The target was a bacterial pyridoxamine 5'-phosphate oxidase family protein.

Target sequence: MLSEAVKNLLNEQLWYIATFSDEPNAVPVGFKMVSDDEKLIVGDVFMETTAKNIQATGKAAVSVCNPATSEGYQIKGSAEYLSEGPVVDMLKKVAAEKFGGALAAKGAVVITPEKVIVTTPGPDNKKEL

Starting minibinder sequence: SKIREIFEILLRKASDASFEEAEKIVKEELSEEERRELYRVAQKMLRLLEEAKNSPGPGNPAYLGEGASREEMVAATRRLIRLLESQ

Folding the sequences together gives this model.
């Protein structure tokens, strides 16, 4: 589902996550990774609105872009919030290493990609991959 | 842990009231060993915050949700370090 080009950009760049319930919400997230089974994972340290929206609607989109090249994608999918389990356990280990014990992962957002849309300007713009 | 509680107080919302709450825990609830560990953790956290200034990467605390700004987190962490050094 995710090409190497899309995965490389997801690993290199900040993600902007869009969610909604009553209204749209869009925020950057930095505690993030792509799983081996091509899920988009975001760790919850200080998450509030994003988590509430996902619990309400089960949907999210991620925008990712290289600002130097304009290469970009929008990844749309289903989303769930997990407060426990193997993903959360893994994120707790990552957070302990990353933040030196100061901050902890409280949960995880897991996005299952359903559509990948090219946002790069030019002839491929809006193309679904 | 008490260390995580102190940072949650300081980094979710950076205010004088938040610092006073954290300071109380440091002075009244931590052992000498816990204060030394808090100092090590605070120094590491300050380095991470400083490195994030010019980097949008996953280590940047401004991208962890609805907590304090990076600048506010730096100020709160430095203030905590100064408190620990005065003891």
């Amino acid at each position: 589902m995710l090409s190497e080009a899309v995965k490389n950009l997801l690993n290199e760049q900040l993600w902007y996550i869009a969610t909604f319930s009553d209204e749209p919400n869009a925020v950057p997230v930095g505690f993030k990774m792509v799983s081996d089974d091509e899920k988009l994972i975001v760790g919850d340290v200080f998450m509030e609105t994003t988590a509430k929206n996902i619990q309400a609607t089960g949907k999210a989109a991620v925008s990712v872009c290289n600002p130097a090249t304009s290469e970009g994608y929008q990844i749309k999918g289903s989303a769930e919030y997990l407060s426990e389990g193997p993903v959360v356990d893994m994120l707790k280990k990552v957070a302990a290493e990353k933040f030196g014990g100061a901050l902890a992962a409280k949960g995880a957002v897991v996005i299952t990609p359903e559509k990948v849309i090219v946002t790069t300007p030019g002839p491929d713009n809006k193309k679904e991959l | 842990s008490k260390i995580r509680e102190i940072f949650e107080i300081l980094l979710r919302k950076a205010s004088d009231a938040s610092f006073e709450e954290a300071e109380k825990i440091v002075k009244e609830e931590l052992s000498e060993e816990e204060r030394r560990e808090l100092y090590r953790v605070a120094q590491k956290m300050l380095r991470l915050l400083e490195e994030a200034k010019n980097s949008p990467g996953p280590g940047n605390p401004a991208y962890l949700g609805e907590g304090a700004s990076r600048e506010e987190m730096v100020a709160a962490t430095r203030r905590l370090i100064r408190l620990l050094e005065s003891q």

All structures were predicted, and every statement about binding reflects a computed assessment of those models rather than a measurement.

The first design carried the binder mutation L11H, which was expected to reduce affinity relative to the starting sequence. L11, in helix 1, had rested against target F46 and L103. The variant could not be placed reliably, but a polar imidazole was plausibly a poor partner for these hydrophobic side chains. The starting sequence remained the current lead.

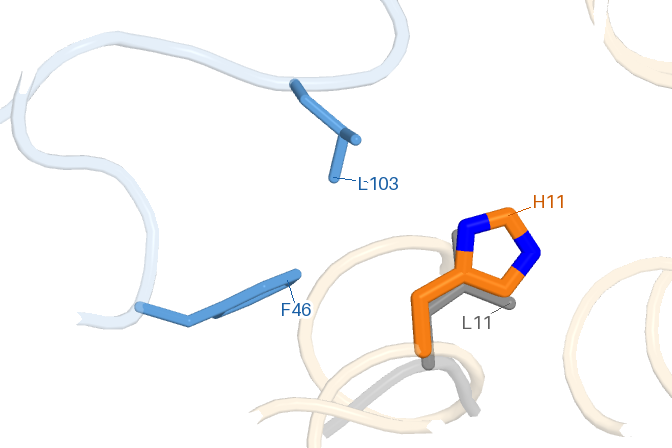
L11H is shown near target F46 and L103, with the old side chain in gray, the new one in orange and target residues in blue. Each close-up shows one of several predicted models, with close polar atoms joined by dashes; the text counts only contacts that most of the models share.

With E8K, also in helix 1, predicted affinity was lower. The glutamate had lain against target F46, whereas the lysine variant had no dependable binding mode. Reversing the charge may have introduced repulsion from nearby target K106.

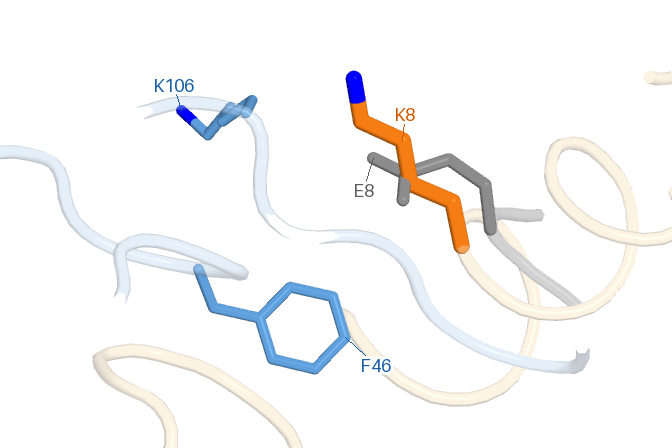
E8K is shown with target F46 and K106.

The combination of L11W, R12Y, P56T and L64Y was computed to be unfavorable. Binder L11, R12 and the loop residue L64 had all contacted target F46. R12 had also formed a salt bridge with target E48, and L64 had reached target V45 and F99, while P56 only grazed target L14. Crowding by the new aromatic rings or loss of the salt bridge could have been responsible, but the binding mode was uncertain and no mutation was isolated.

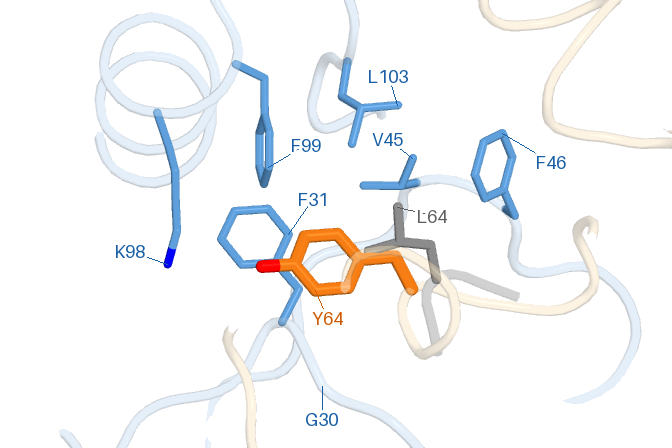
L64Y is shown among target residues including V45, F46 and F99.

The modelled interface deteriorated sharply with K44F in helix 3. The lysine had donated a hydrogen bond to the backbone of target E97, which a phenylalanine side chain cannot do. That loss or the bulk of the ring may have mattered, although the variant gave no reliable complex to inspect.

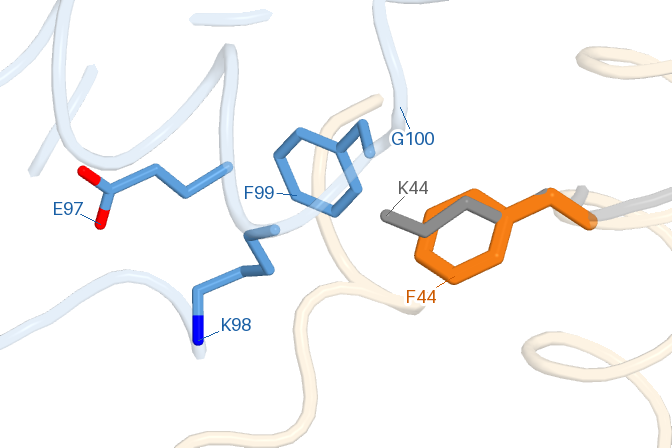
K44F, overlaid on the earlier design's pose, is shown with target E97 to G100.

P58A left predicted affinity essentially unchanged and was not retained. This loop proline had only brushed target G30 and F31, and alanine did likewise while also approaching target K32. Such marginal contacts apparently did not require the proline ring.

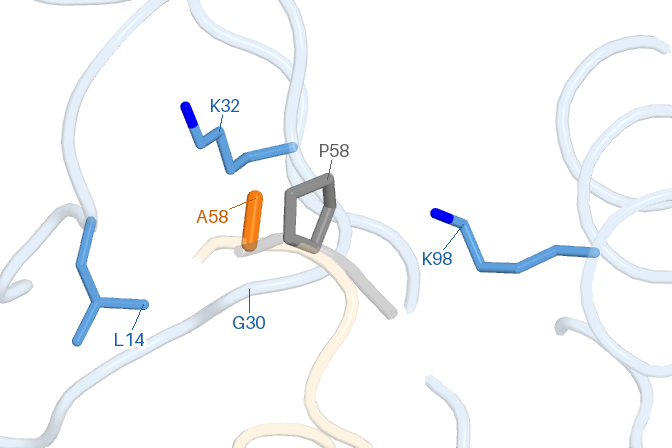
P58A is shown with target L14, G30, K32 and K98.

I81L in helix 4 was computed to be about neutral. Neither side chain made persistent contact with the target, consistent with a conservative exchange away from the interface. The starting sequence was kept.

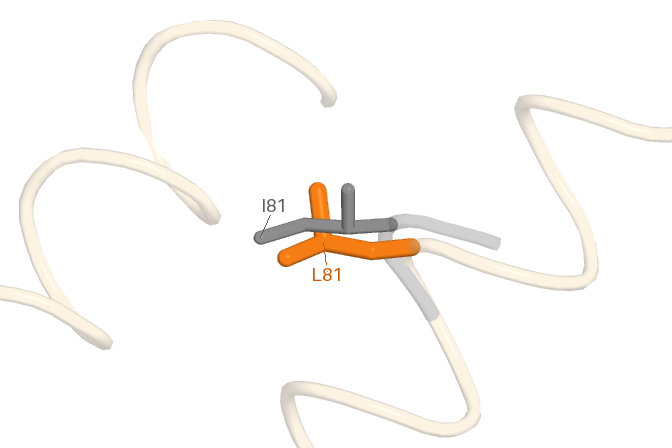
I81L is shown, with no target residue close enough to be drawn.

R4P was expected to enhance affinity, and this design became the current lead. Proline lay against target A104 just as arginine had, while binder L11 loosened its contact with target L103. The contacts did not explain the gain. Proline is often tolerated in the first turn of a helix, and its compact, nonpolar ring may have suited the small alanine opposite it.

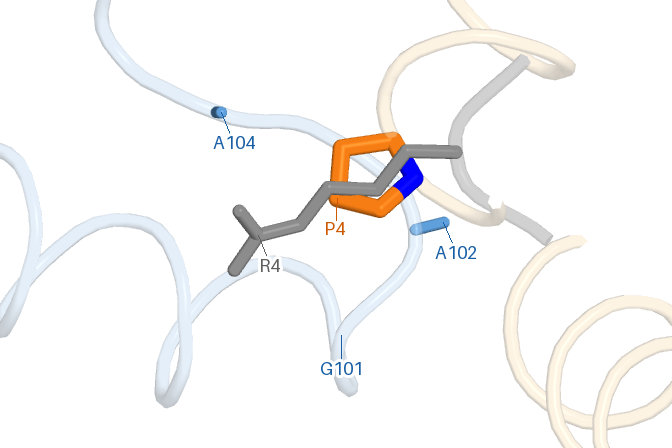
R4P is shown with target G101, A102 and A104.

Introducing E8R into the current lead gave lower predicted affinity. E8 had contacted target F46 and, in this background, formed a salt bridge with target K106. Arginine lay against both residues but could not keep the ion pair, and binder R12 was no longer close to K106. Together with E8K, this suggested that a negative charge suited position 8 better than a positive one.

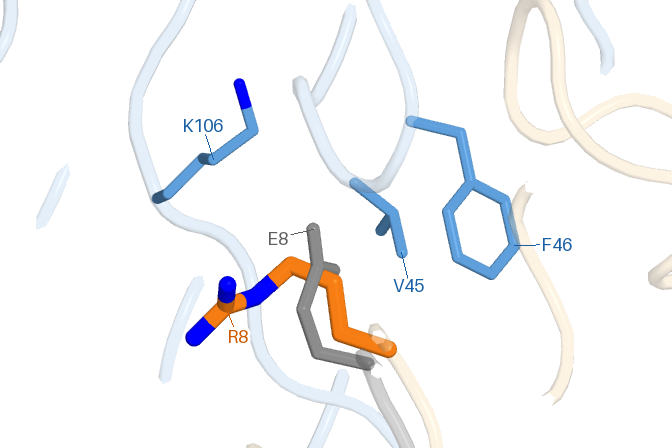
E8R is shown with target V45, F46 and K106.

A design bearing L11F, K13E, G65I and M73K was computed to be strongly unfavorable. Binder M73 in helix 4 had rested on target F46, L11 and the loop residue G65 had skimmed that same residue, and K13 had no lasting target contact. Added bulk and charge around the F46 ring were possible causes, but without a credible model of the complex they could not be separated.

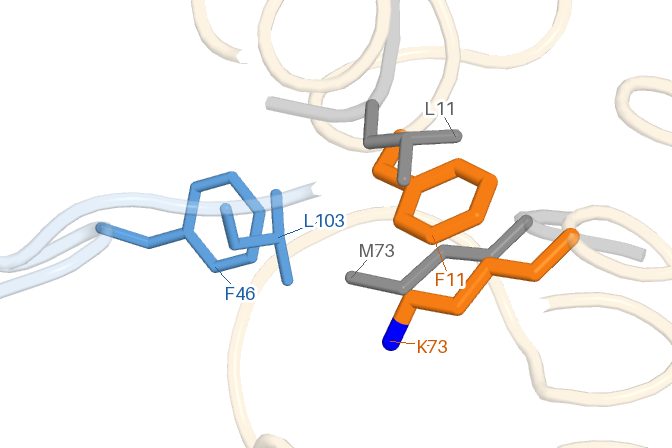
L11F and M73K are shown with target F46 and L103.

The modelled interface improved with L48I in helix 3, which was carried forward alongside R4P. Both leucine and isoleucine lay against target F99, and elsewhere binder P58 lost contacts with target Q13 and L14. The β-branched side chain may have fitted the aromatic ring better, though the contacts alone did not account for the improvement.

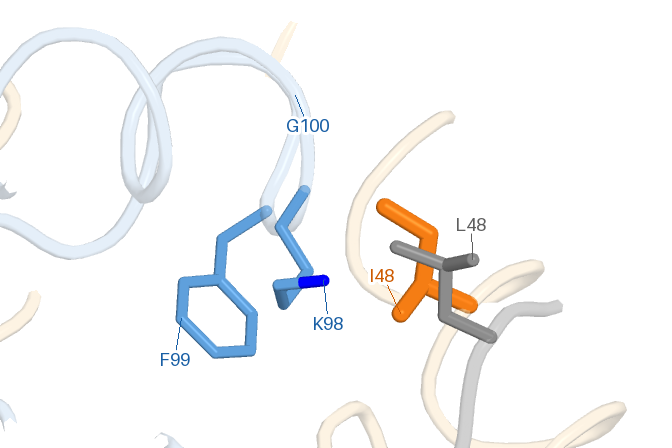
L48I is shown with target K98, F99 and G100.

P58V was expected to reduce affinity relative to this new lead. The proline had by now settled against target G30 and K98, whereas valine met target Q13 and K32 instead. Binder P4 gained contact with target A104, but the shift of position 58 toward polar partners may have outweighed this. The mutation was set aside.

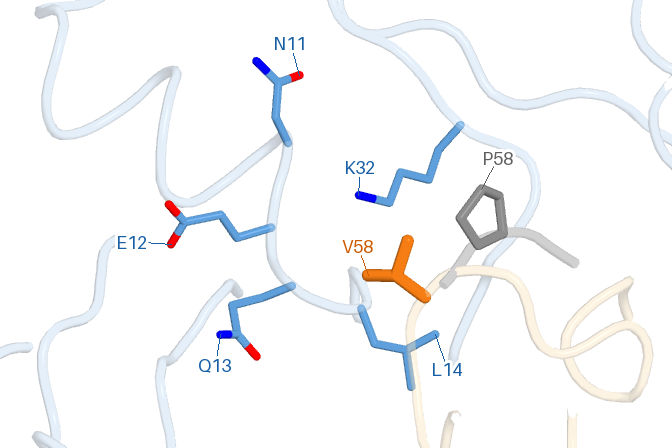
P58V is shown with target N11 to L14 and K32, with the old binder overlaid on the new pose.

Predicted affinity was much lower with R12Q. The helix 1 arginine had lain against target F46, hydrogen-bonded to its backbone and formed a salt bridge with target E48. Glutamine kept only the packing against F46. New contacts from binder P4 to target L103 and from binder L11 to target F46 did not compensate. The polar interactions of arginine therefore appeared to be worth more than any repulsion from nearby target K106.

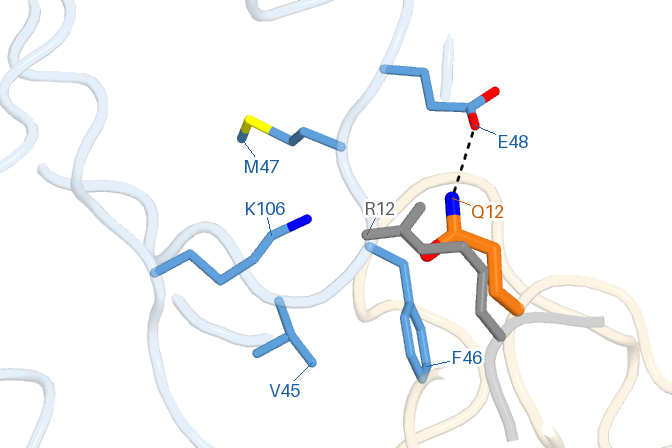
R12Q is shown with target F46, E48, K106 and their neighbors.

Together, I3W, P56S, P58V and G59T were computed to be favorable, and all four entered the current lead. In the binder loop, V58 lay against target F31, K98 and F99, where proline had met G30 and K98. T59 made firm contact with target K98 and F99, which glycine had only approached. Binder W3 remained at the fringe of target G101 and A102, S56 lightly touched target L14 and G30, and P4 gained contact with target A104. Fuller coverage of target F31 and F99 was a plausible explanation, although no single mutation could be credited. Since P58V alone had been unfavorable, its effect seemed to depend on the accompanying changes.

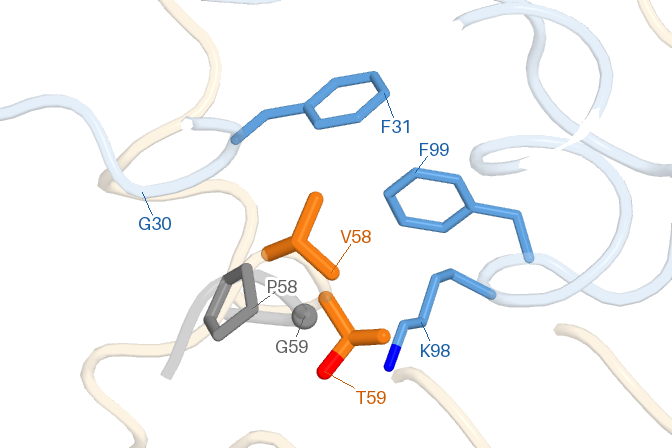
P58V and G59T are shown with target G30, F31, K98 and F99.

Combining F7V, L11V, T59Q and Y63W caused the modelled interface to deteriorate markedly. Binder F7 had covered target A102, L11 had grazed target F46 and L103, and T59 had met target K98 and F99. The loop residue Y63 had nestled against target L14, P28 and V29, with a backbone hydrogen bond to target G30. Shrinking the helix 1 side chains while enlarging those in the loop may have spoiled the fit, but no trustworthy arrangement emerged to test this.

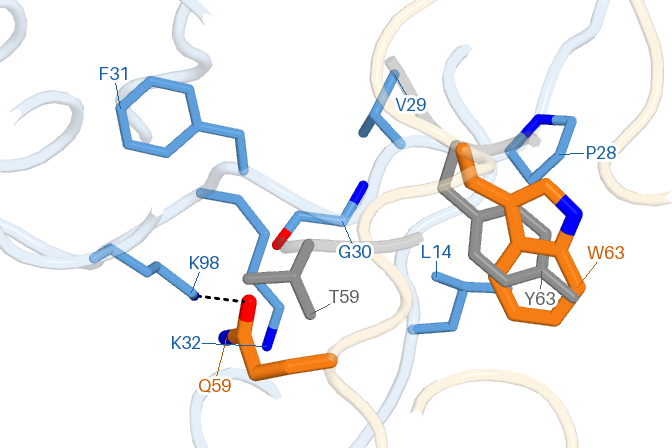
Y63W and T59Q are shown with target residues including L14, P28, V29 and K98.

V41L in helix 3 was expected to reduce affinity substantially. Valine had sat closely against target A102, while leucine made only glancing contact with G100 and A102. Binder T59 also lost target K98, although binder L64 and E66 gained contacts with target F46 and T49, respectively. The longer side chain probably fitted poorly against this loop of small target residues and shifted the binder.

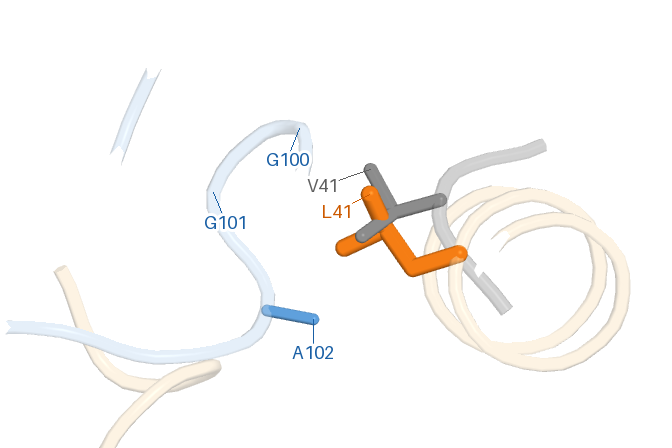
V41L is shown with target G100, G101 and A102.

For the design with F7H, L11F, G65S and M73F, predicted affinity was far lower. Binder F7 and M73 had made hydrophobic contacts with target A102 and F46, respectively, and L11 and G65 had bordered F46. A more polar ring at position 7 or crowding around F46 could have contributed, but the complex was too uncertain to distinguish these possibilities.

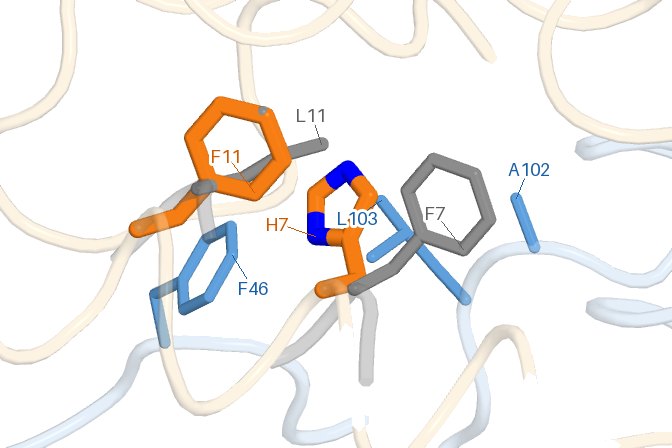
F7H and L11F, overlaid on the earlier design's pose, are shown with target F46, A102 and L103.

The mutations R12F, K44R, L64F and G67S were jointly computed to be highly unfavorable. Binder R12 had paired with target E48, K44 had rested on target G100, and G67 had skimmed target F46. L64 had contacted target V45 and F99 and shared a backbone hydrogen bond with F46. No convincing binding mode was found. Loss of the salt bridge would agree with the R12Q result, though the other mutations may also have contributed.

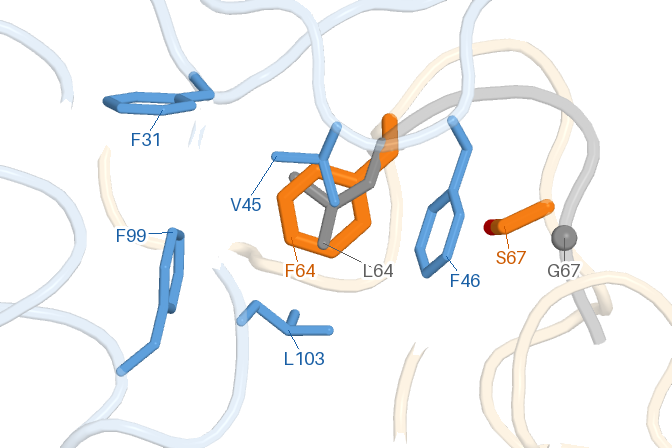
L64F and G67S are shown with target residues including V45, F46 and F99.

The best design overall carried I3W, R4P, L48I, P56S, P58V and G59T. Its interface was modelled with confidence, and its predicted affinity was much higher than that of the starting sequence.

Final minibinder sequence: SKWPEIFEILLRKASDASFEEAEKIVKEELSEEERRELYRVAQKMLRILEEAKNSSGVTNPAYLGEGASREEMVAATRRLIRLLESQ

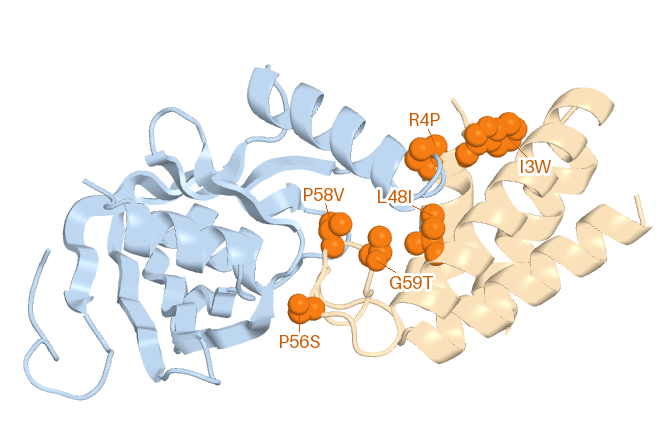
The final complex is shown with the target in pale blue, the binder in pale orange and side chains that differ from the start as orange spheres.

Overall, the predictions favored a binder that surrounded two target phenylalanines. Target F46 was met by binder E8, R12 and M73, with an acid at position 8 pairing with target K106 and an arginine at position 12 pairing with target E48. Target F99 was covered by the largely aliphatic side chains of binder M45, I48, V58, T59 and L64. Against the target loop from G100 to A104, the models favored compact P4 and V41 together with F7 and K44. The binder loop was anchored by Y63 against target L14, P28 and V29, by backbone hydrogen bonds from Y63 to target G30 and from L64 and E66 to target F46, and by hydrogen bonds from E66 to target T49.

The predictions disfavored a positive charge at binder position 8, loss of the arginine at 12, histidine at 11, leucine at 41, phenylalanine at 44 and valine at 58 on its own. New aromatic side chains around target F46 also accompanied lower predicted affinity, although they were examined only in combination with other mutations.